Client: An exposed phenylalanine on a helix marks the site I'm interested in, on a YCII-related domain-containing protein from Actinomycetes.

The target sequence is: MDAAEKCLFNRLMMQHTMIVSFDQPIPDSDLDAYLKDVENLMTGSGHVRTFSARRHIRVAGDDHAPVFVATAVVQLGLADLAALNAAFAMPETFELIGRWQARHPYKVVWVNHEPLG

My starting minibinder, 75 residues long, is: QDKDWELIMEMVYSAEDGGDDDYTKVRYALYRKNGNVAFVVTLYDKDGNQIITIYYFDENGDLVDKKTIRRKKKQ

A model of the two together, with the target as the first chain:
């Protein structure tokens, strides 16, 4: 893919950003598995153009955070709102959520926004 | 003590939101009871009939049961 095709392919109209916080500490291998499951589902869906996920970086200040400290950030890049709705209308999305909610309860805050970059 | 199934997440999508053309609406719901999760998919047709599929996950996140219930709208 040449640079011009790359620019056209990456012309995203929106992003869906999730801040994921597991209720209790979980093994690193389980966090890896969770993020891989989400990546495989979303990148294989046909509705999501880009996928990024990163773990929280532990710092000493976390012990004094006035707001909760999350586990990871996940960001989906999508062409438009219809693509976002399609990705979350898949029963496989809720099946994945159900499996992980059963294994390790977690909370998610999300925002739909224009691309950050 | 045992707790009843508690709703933890719910979403409703219309056919225009990427749903099946044979159905006008889909409801997704997640319930928790004592570490188990039930994932409930309800499909509504244009006559109001429902197909309800329930997936049960145990505390390890494994699928342990699946049920399908059909409800016809009367009147």
């Amino acid at each position: 893919m040449d640079a011009a095709e790359k620019c056209l392919f990456n012309r995203l109209m929106m992003q869906h950003t999730m801040i994921v916080s597991f209720d209790q500490p979980i093994p690193d291998s389980d966090l890896d598995a969770y993020l891989k499951d989400v990546e495989n589902l979303m990148t294989g869906s046909g509705h999501v153009r880009t996928f990024s996920a990163r773990r929280h970086i532990r710092v000493a200040g976390d012990d004094h955070a006035p707001v909760f400290v999350a586990t990871a950030v996940v960001q989906l890049g999508l062409a438009d709102l219809a693509a976002l709705n399609a990705a979350f209308a898949m029963p496989e999305t809720f099946e994945l959520i159900g499996r992980w909610q059963a294994r390790h309860p977690y909370k998610v805050v999300w925002v739909n926004h224009e691309p950050l970059g | 003590q045992d707790k009843d199934w508690e709703l933890i997440m719910e979403m409703v999508y219309s056919a225009e939101d990427g749903g099946d053309d044979d159905y006008t609406k889909v409801r997704y719901a997640l319930y928790r009871k004592n570490g188990n999760v039930a994932f409930v998919v309800t499909l509504y047709d244009k006559d109001g009939n429902q197909i309800i599929t329930i997936y049960y996950f145990d505390e390890n996140g494994d699928l342990v049961d699946k049920k399908t219930i059909r409800r016809k709208k009367k009147q």

How do they fit together?

Consultant: Every structure and effect on binding here is computed, with nothing measured at the bench. The binder lays a four-stranded sheet against a mostly helical patch. Your phenylalanine, the target's Phe94, is surrounded by the binder's Met9, Met11, Tyr28, Leu30 and Phe39. On one side, binder Tyr13 meets target Phe88 and Ala89. On the other, binder Ile8, Arg32, Val37 and Phe57 cover the stretch running from target Glu95 to Pro105.

Client: For the first step, does the V37M replacement in the binder enhance binding?

Consultant: No, it reduces predicted binding. Val37, on the third strand, rests against the target's Gly98, Gln101 and Ala102. With methionine, the binder has no reliable placement. Glycine and alanine let a helix come very close to a sheet, so there is probably little room for a longer side chain. The starting design remains the current lead.

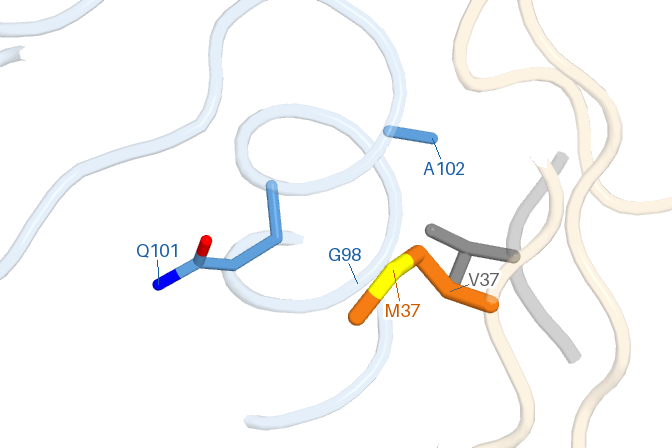
V37M beside target Gly98, Gln101 and Ala102, with the old side chain gray, the new one orange and target residues blue. Dashes in these pictures mark polar contacts in a single prediction; the text follows the consensus of the predictions, so the two can differ.

Client: Up, down or flat: how does R32A affect binding?

Consultant: Down, in the prediction. Arg32, on the binder's second strand, hydrogen-bonds to the backbone and side chain of target Gln101 and leans on Pro105. Alanine has neither that reach nor side-chain donors, which may be why the modelled complex becomes uncertain. Arginine stays.

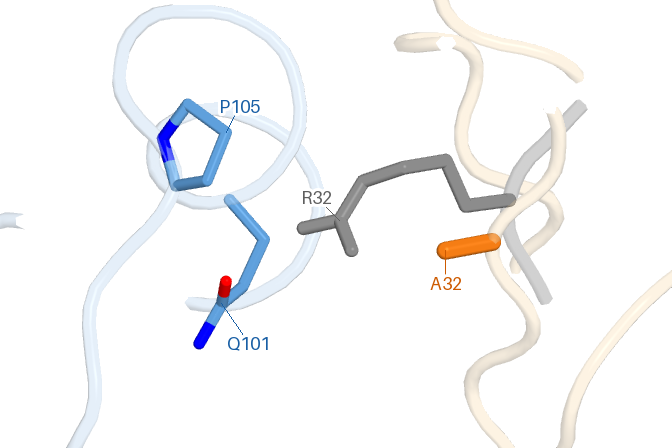
R32A with target Gln101 and Pro105.

Client: Does G61W compromise binding relative to the current lead?

Consultant: Yes, it is predicted to compromise it severely. Gly61 sits in a binder loop that just grazes the target's Arg99, Ala102 and Arg103, and the tryptophan variant finds no convincing fit. The bulky ring may crowd the helix, or the loop may need a backbone shape that glycine adopts most easily.

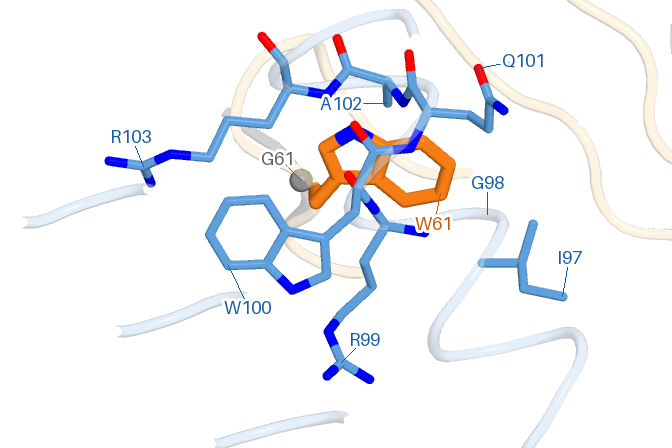
G61W laid onto the earlier design's pose, with target residues Ile97 through Arg103.

Client: Does V37L weaken or strengthen the association?

Consultant: It greatly weakens the modelled association. Valine's fit against target Gly98, Gln101 and Ala102 gives way to an uncertain arrangement. Leucine is also hydrophobic, but it reaches farther and lacks the branching next to the backbone that suits a strand. As with methionine, shape seems to be the difficulty.

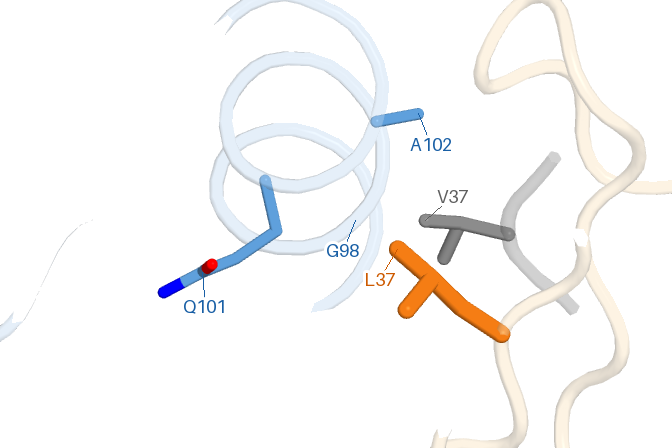
V37L with target Gly98, Gln101 and Ala102.

Client: Should G18L be avoided?

Consultant: No, it boosts predicted binding. Gly18, in a binder loop, makes no lasting contact with the target, whereas leucine brushes the target's Ala89. It may add a little hydrophobic cover or restrain the loop, though so light a touch doesn't settle the reason. The G18L variant becomes the current lead.

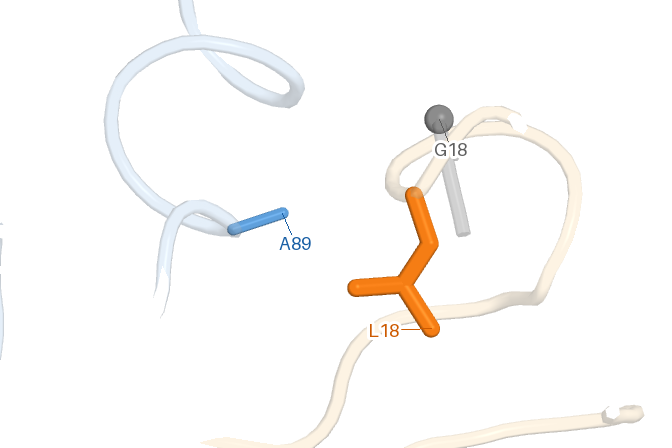
G18L with target Ala89.

Client: With Leu18 in place, could you tell me whether V37L makes this a weaker binder?

Consultant: Yes, a much weaker one, by prediction. Val37 still nestles against target Gly98, Gln101 and Ala102 in the current lead, and leucine again leaves the docking unresolved. The loop replacement apparently does nothing to make room here, so valine stays.

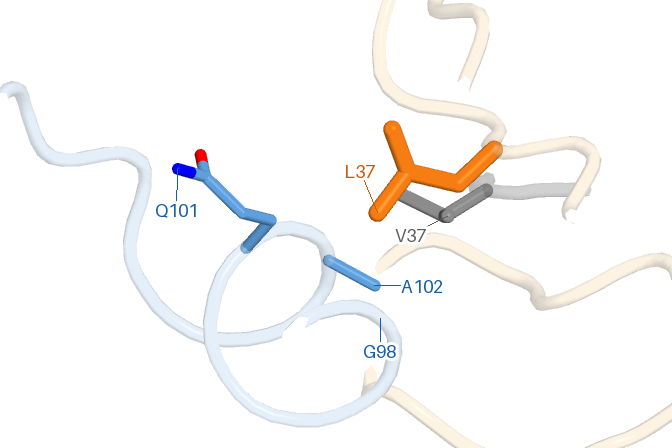
V37L in the Leu18 design, with target Gly98, Gln101 and Ala102.

Client: Does R32N enhance binding?

Consultant: No, it sharply reduces computed binding. Arginine's hydrogen bonds to target Gln101 and its contact with Pro105 disappear, and asparagine forms nothing steady in their place. Asparagine can donate hydrogen bonds but, like alanine, is short, which suggests that polarity without reach is insufficient.

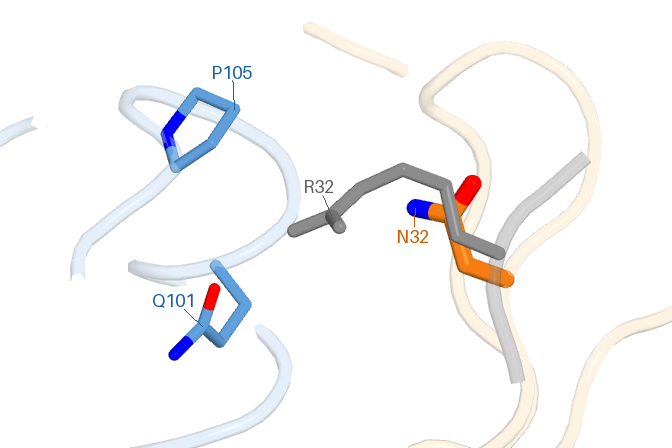
R32N with target Gln101 and Pro105.

Client: Is binding up, down or flat with I8Q?

Consultant: Far down, as modelled. Ile8, on the binder's first strand, lies against the target's Gln101; with glutamine, no dependable binding geometry emerges. A polar target residue doesn't necessarily call for a polar partner. Isoleucine probably covers the carbon portion of Gln101 while also supporting the strand.

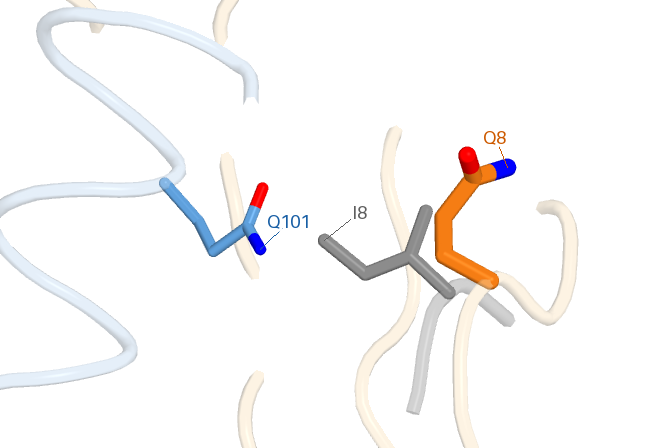
I8Q with target Gln101.

Client: Does M11L compromise binding compared with the current lead?

Consultant: Yes, the predicted loss is large. Both side chains reach target Phe94 from the first strand, but with leucine the binder's Tyr28 loses a contact that it makes with target Met90 in the current lead. Flexible, unbranched methionine may fit around the ring in a way that leucine cannot without shifting its neighbours.

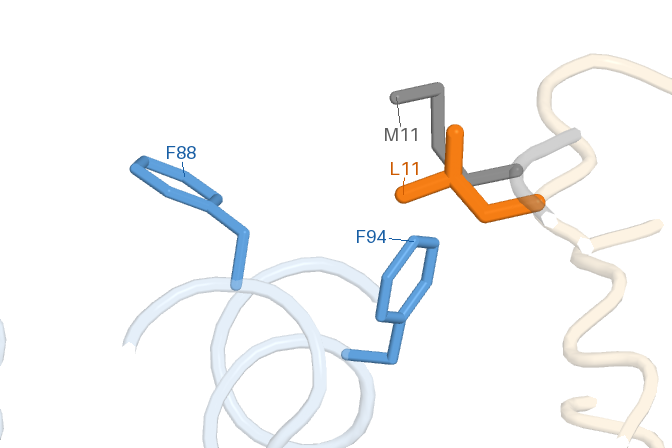
M11L with target Phe88 and Phe94.

Client: Does Y28E strengthen the association or weaken it?

Consultant: It is expected to weaken it greatly. Tyr28, on the binder's second strand, hydrogen-bonds to the backbone of target Ala89 and spreads across Ala89, Met90, Pro91 and Phe94. The glutamate variant cannot be placed with confidence. It likely suffers both from losing the broad ring and from putting a charge against a nonpolar patch.

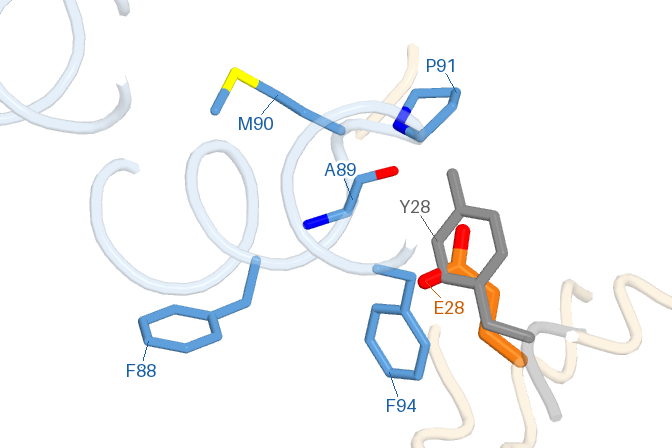
Y28E with target Phe88, Ala89, Met90, Pro91 and Phe94.

Client: Should I avoid M11F?

Consultant: Yes, predicted binding drops. Phenylalanine keeps methionine's contact with target Phe94, but binder Tyr28 again parts from target Met90. Leucine and phenylalanine share this side effect, which suggests that the position needs a particular shape as well as hydrophobicity. Met11 stays.

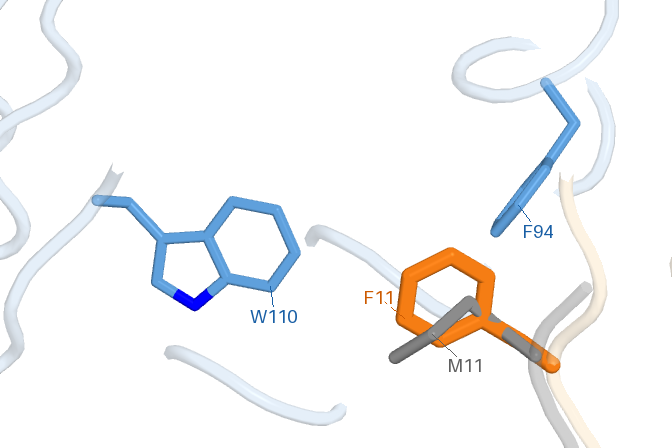
M11F with target Phe94 and Trp110.

Client: I wonder whether N60W makes this a weaker binder.

Consultant: Yes, it is predicted to be weaker. Asn60, in a binder loop, only skims the target's Arg103, and tryptophan does the same, so the contacts don't explain the decline. One possibility is that asparagine suits the bend of the loop better than a large hydrophobic ring does.

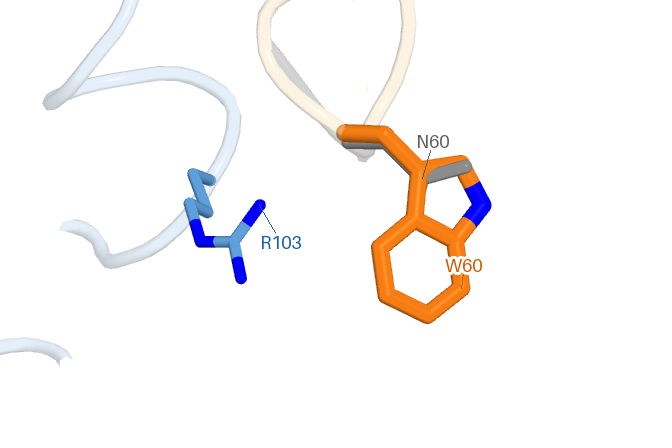
N60W with target Arg103.

Client: Does Y13F enhance binding at this step?

Consultant: Yes, it enhances predicted binding. On the binder's first strand, either ring rests on target Phe88 and Ala89. Tyr13 hydrogen-bonds to the Phe88 backbone in the starting design, but that bond is absent in the current lead. Removing the hydroxyl may therefore spare the cost of burying an unpaired polar group. The current lead is now G18L/Y13F.

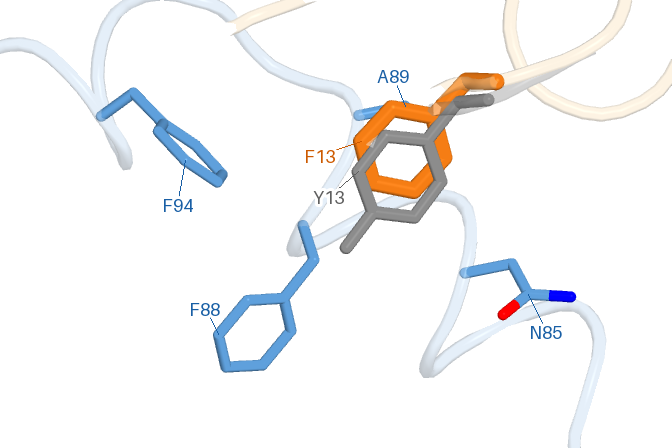
Y13F with target Asn85, Phe88, Ala89 and Phe94.

Client: Up, down or flat for F57N?

Consultant: Down, by a wide predicted margin. Phe57, on the binder's fourth strand, covers the target's Gly98 and Arg99. Asparagine makes only glancing contact with Arg99 and Ala102, and binder Tyr28 loses touch with target Met90. Glycine leaves a flat spot on a helix, which a ring probably covers far better than a small amide.

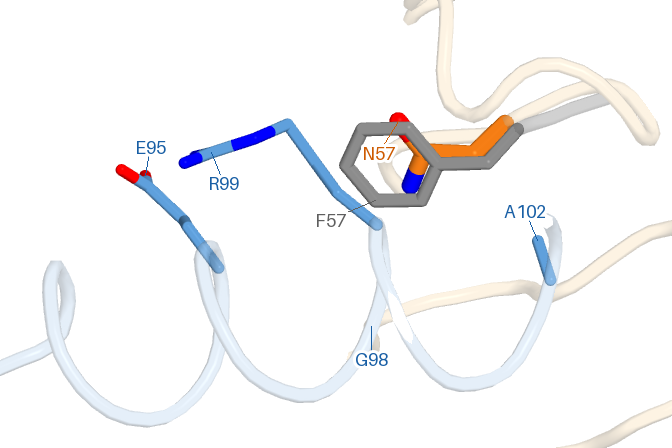
F57N with target Glu95, Gly98, Arg99 and Ala102.

Client: Does V41R compromise binding relative to the current lead?

Consultant: No, it's a predicted improvement. Val41, on the binder's third strand, has no consistent contact with the target, while arginine just reaches the target's Pro91. Meanwhile, binder Met9 loses a contact with target Trp110. These changes don't readily explain the gain, although a positive charge may suit the target's overall acidity. The current lead becomes G18L/Y13F/V41R.

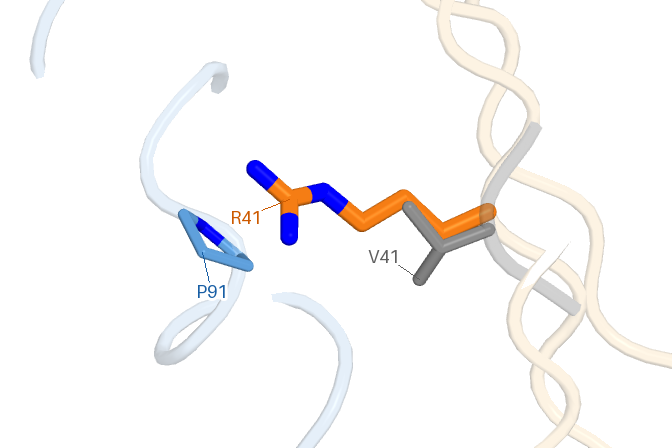
V41R with target Pro91.

Client: Does N60H weaken or strengthen the association?

Consultant: Neither; computed binding is about the same. Histidine, like asparagine, only brushes target Arg103. Elsewhere, the binder's Met9, Phe39 and Tyr55 gain contacts with the target's Trp110, Pro91 and Glu95, respectively, so added contacts need not mean a better design. The current lead keeps Asn60.

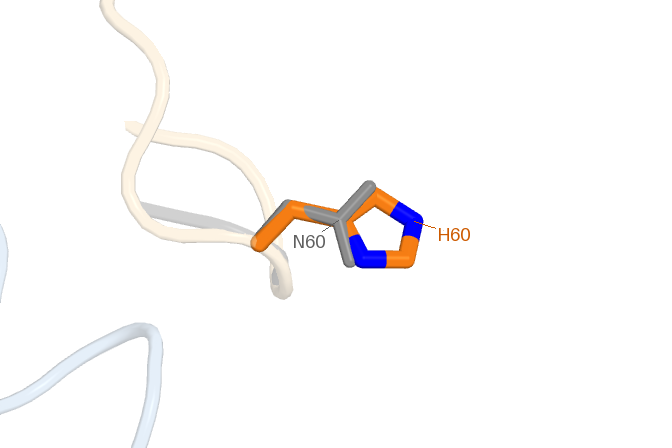
N60H, with no target residue close enough to be drawn.

Client: Should F57Y be avoided?

Consultant: Yes, modelled binding drops. Tyrosine lies on target Gly98 and Arg99 just as phenylalanine does, so the contacts offer no clear cause. The added hydroxyl may be partly buried without a partner, which would fit with polar asparagine also faring poorly here. Phe57 stays.

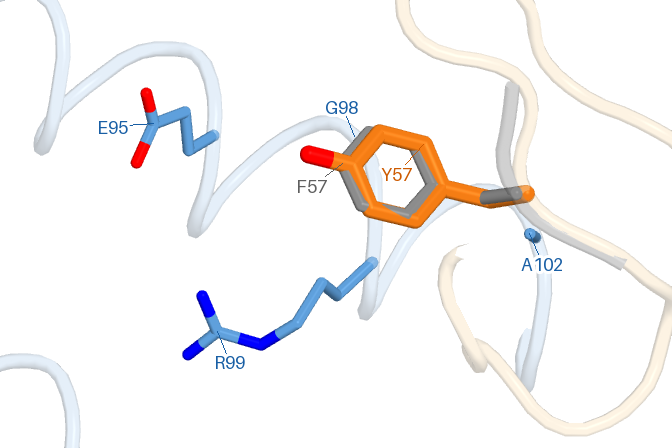
F57Y with target Glu95, Gly98, Arg99 and Ala102.

Client: Which design ranks highest overall?

Consultant: The Y13F/G18L/V41R variant, whose predicted binding is far better than that of the starting design. Its interface is modelled with confidence, and includes a contact between the binder's loop residue Asp17 and target Asn85.

Its sequence is: QDKDWELIMEMVFSAEDLGDDDYTKVRYALYRKNGNVAFVRTLYDKDGNQIITIYYFDENGDLVDKKTIRRKKKQ

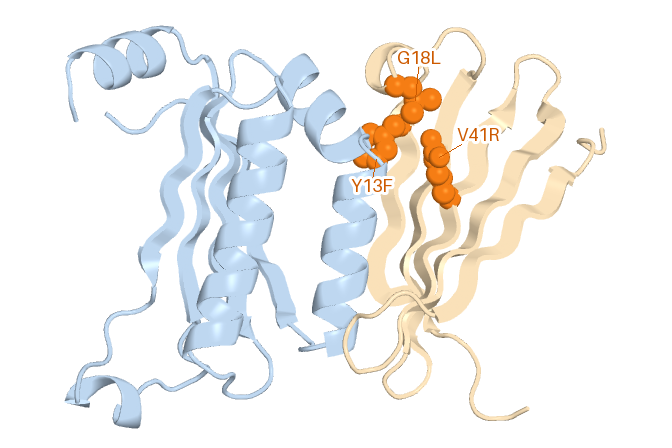
The whole final complex, with the target pale blue, the binder pale orange and the side chains of Y13F/G18L/V41R as orange spheres.

Client: So what does this target want from a binder?

Consultant: The predictions favor a closely fitted hydrophobic sheet around the target's Phe94. On the binder, that means flexible methionine at 11 and tyrosine at 28, whose ring covers nonpolar surface while it hydrogen-bonds to the target's backbone. Binder Met9, Leu30 and Phe39 complete the cluster, though no replacement tests them.

Around target Gly98 and Gln101, they favor compact valine at binder position 37, isoleucine at 8, phenylalanine at 57 and the long, hydrogen-bonding arginine at 32. Near target Phe88, Ala89 and Pro91, they prefer phenylalanine at 13, with leucine at 18 and arginine at 41 at the fringe of the interface.

They argue against longer side chains at 37, short ones at 32, leucine or phenylalanine at 11, and more polar ones at 8, 28 or 57. In the loop near target Arg103, they favor keeping glycine at 61 and asparagine or histidine at 60, and avoiding tryptophan at either position.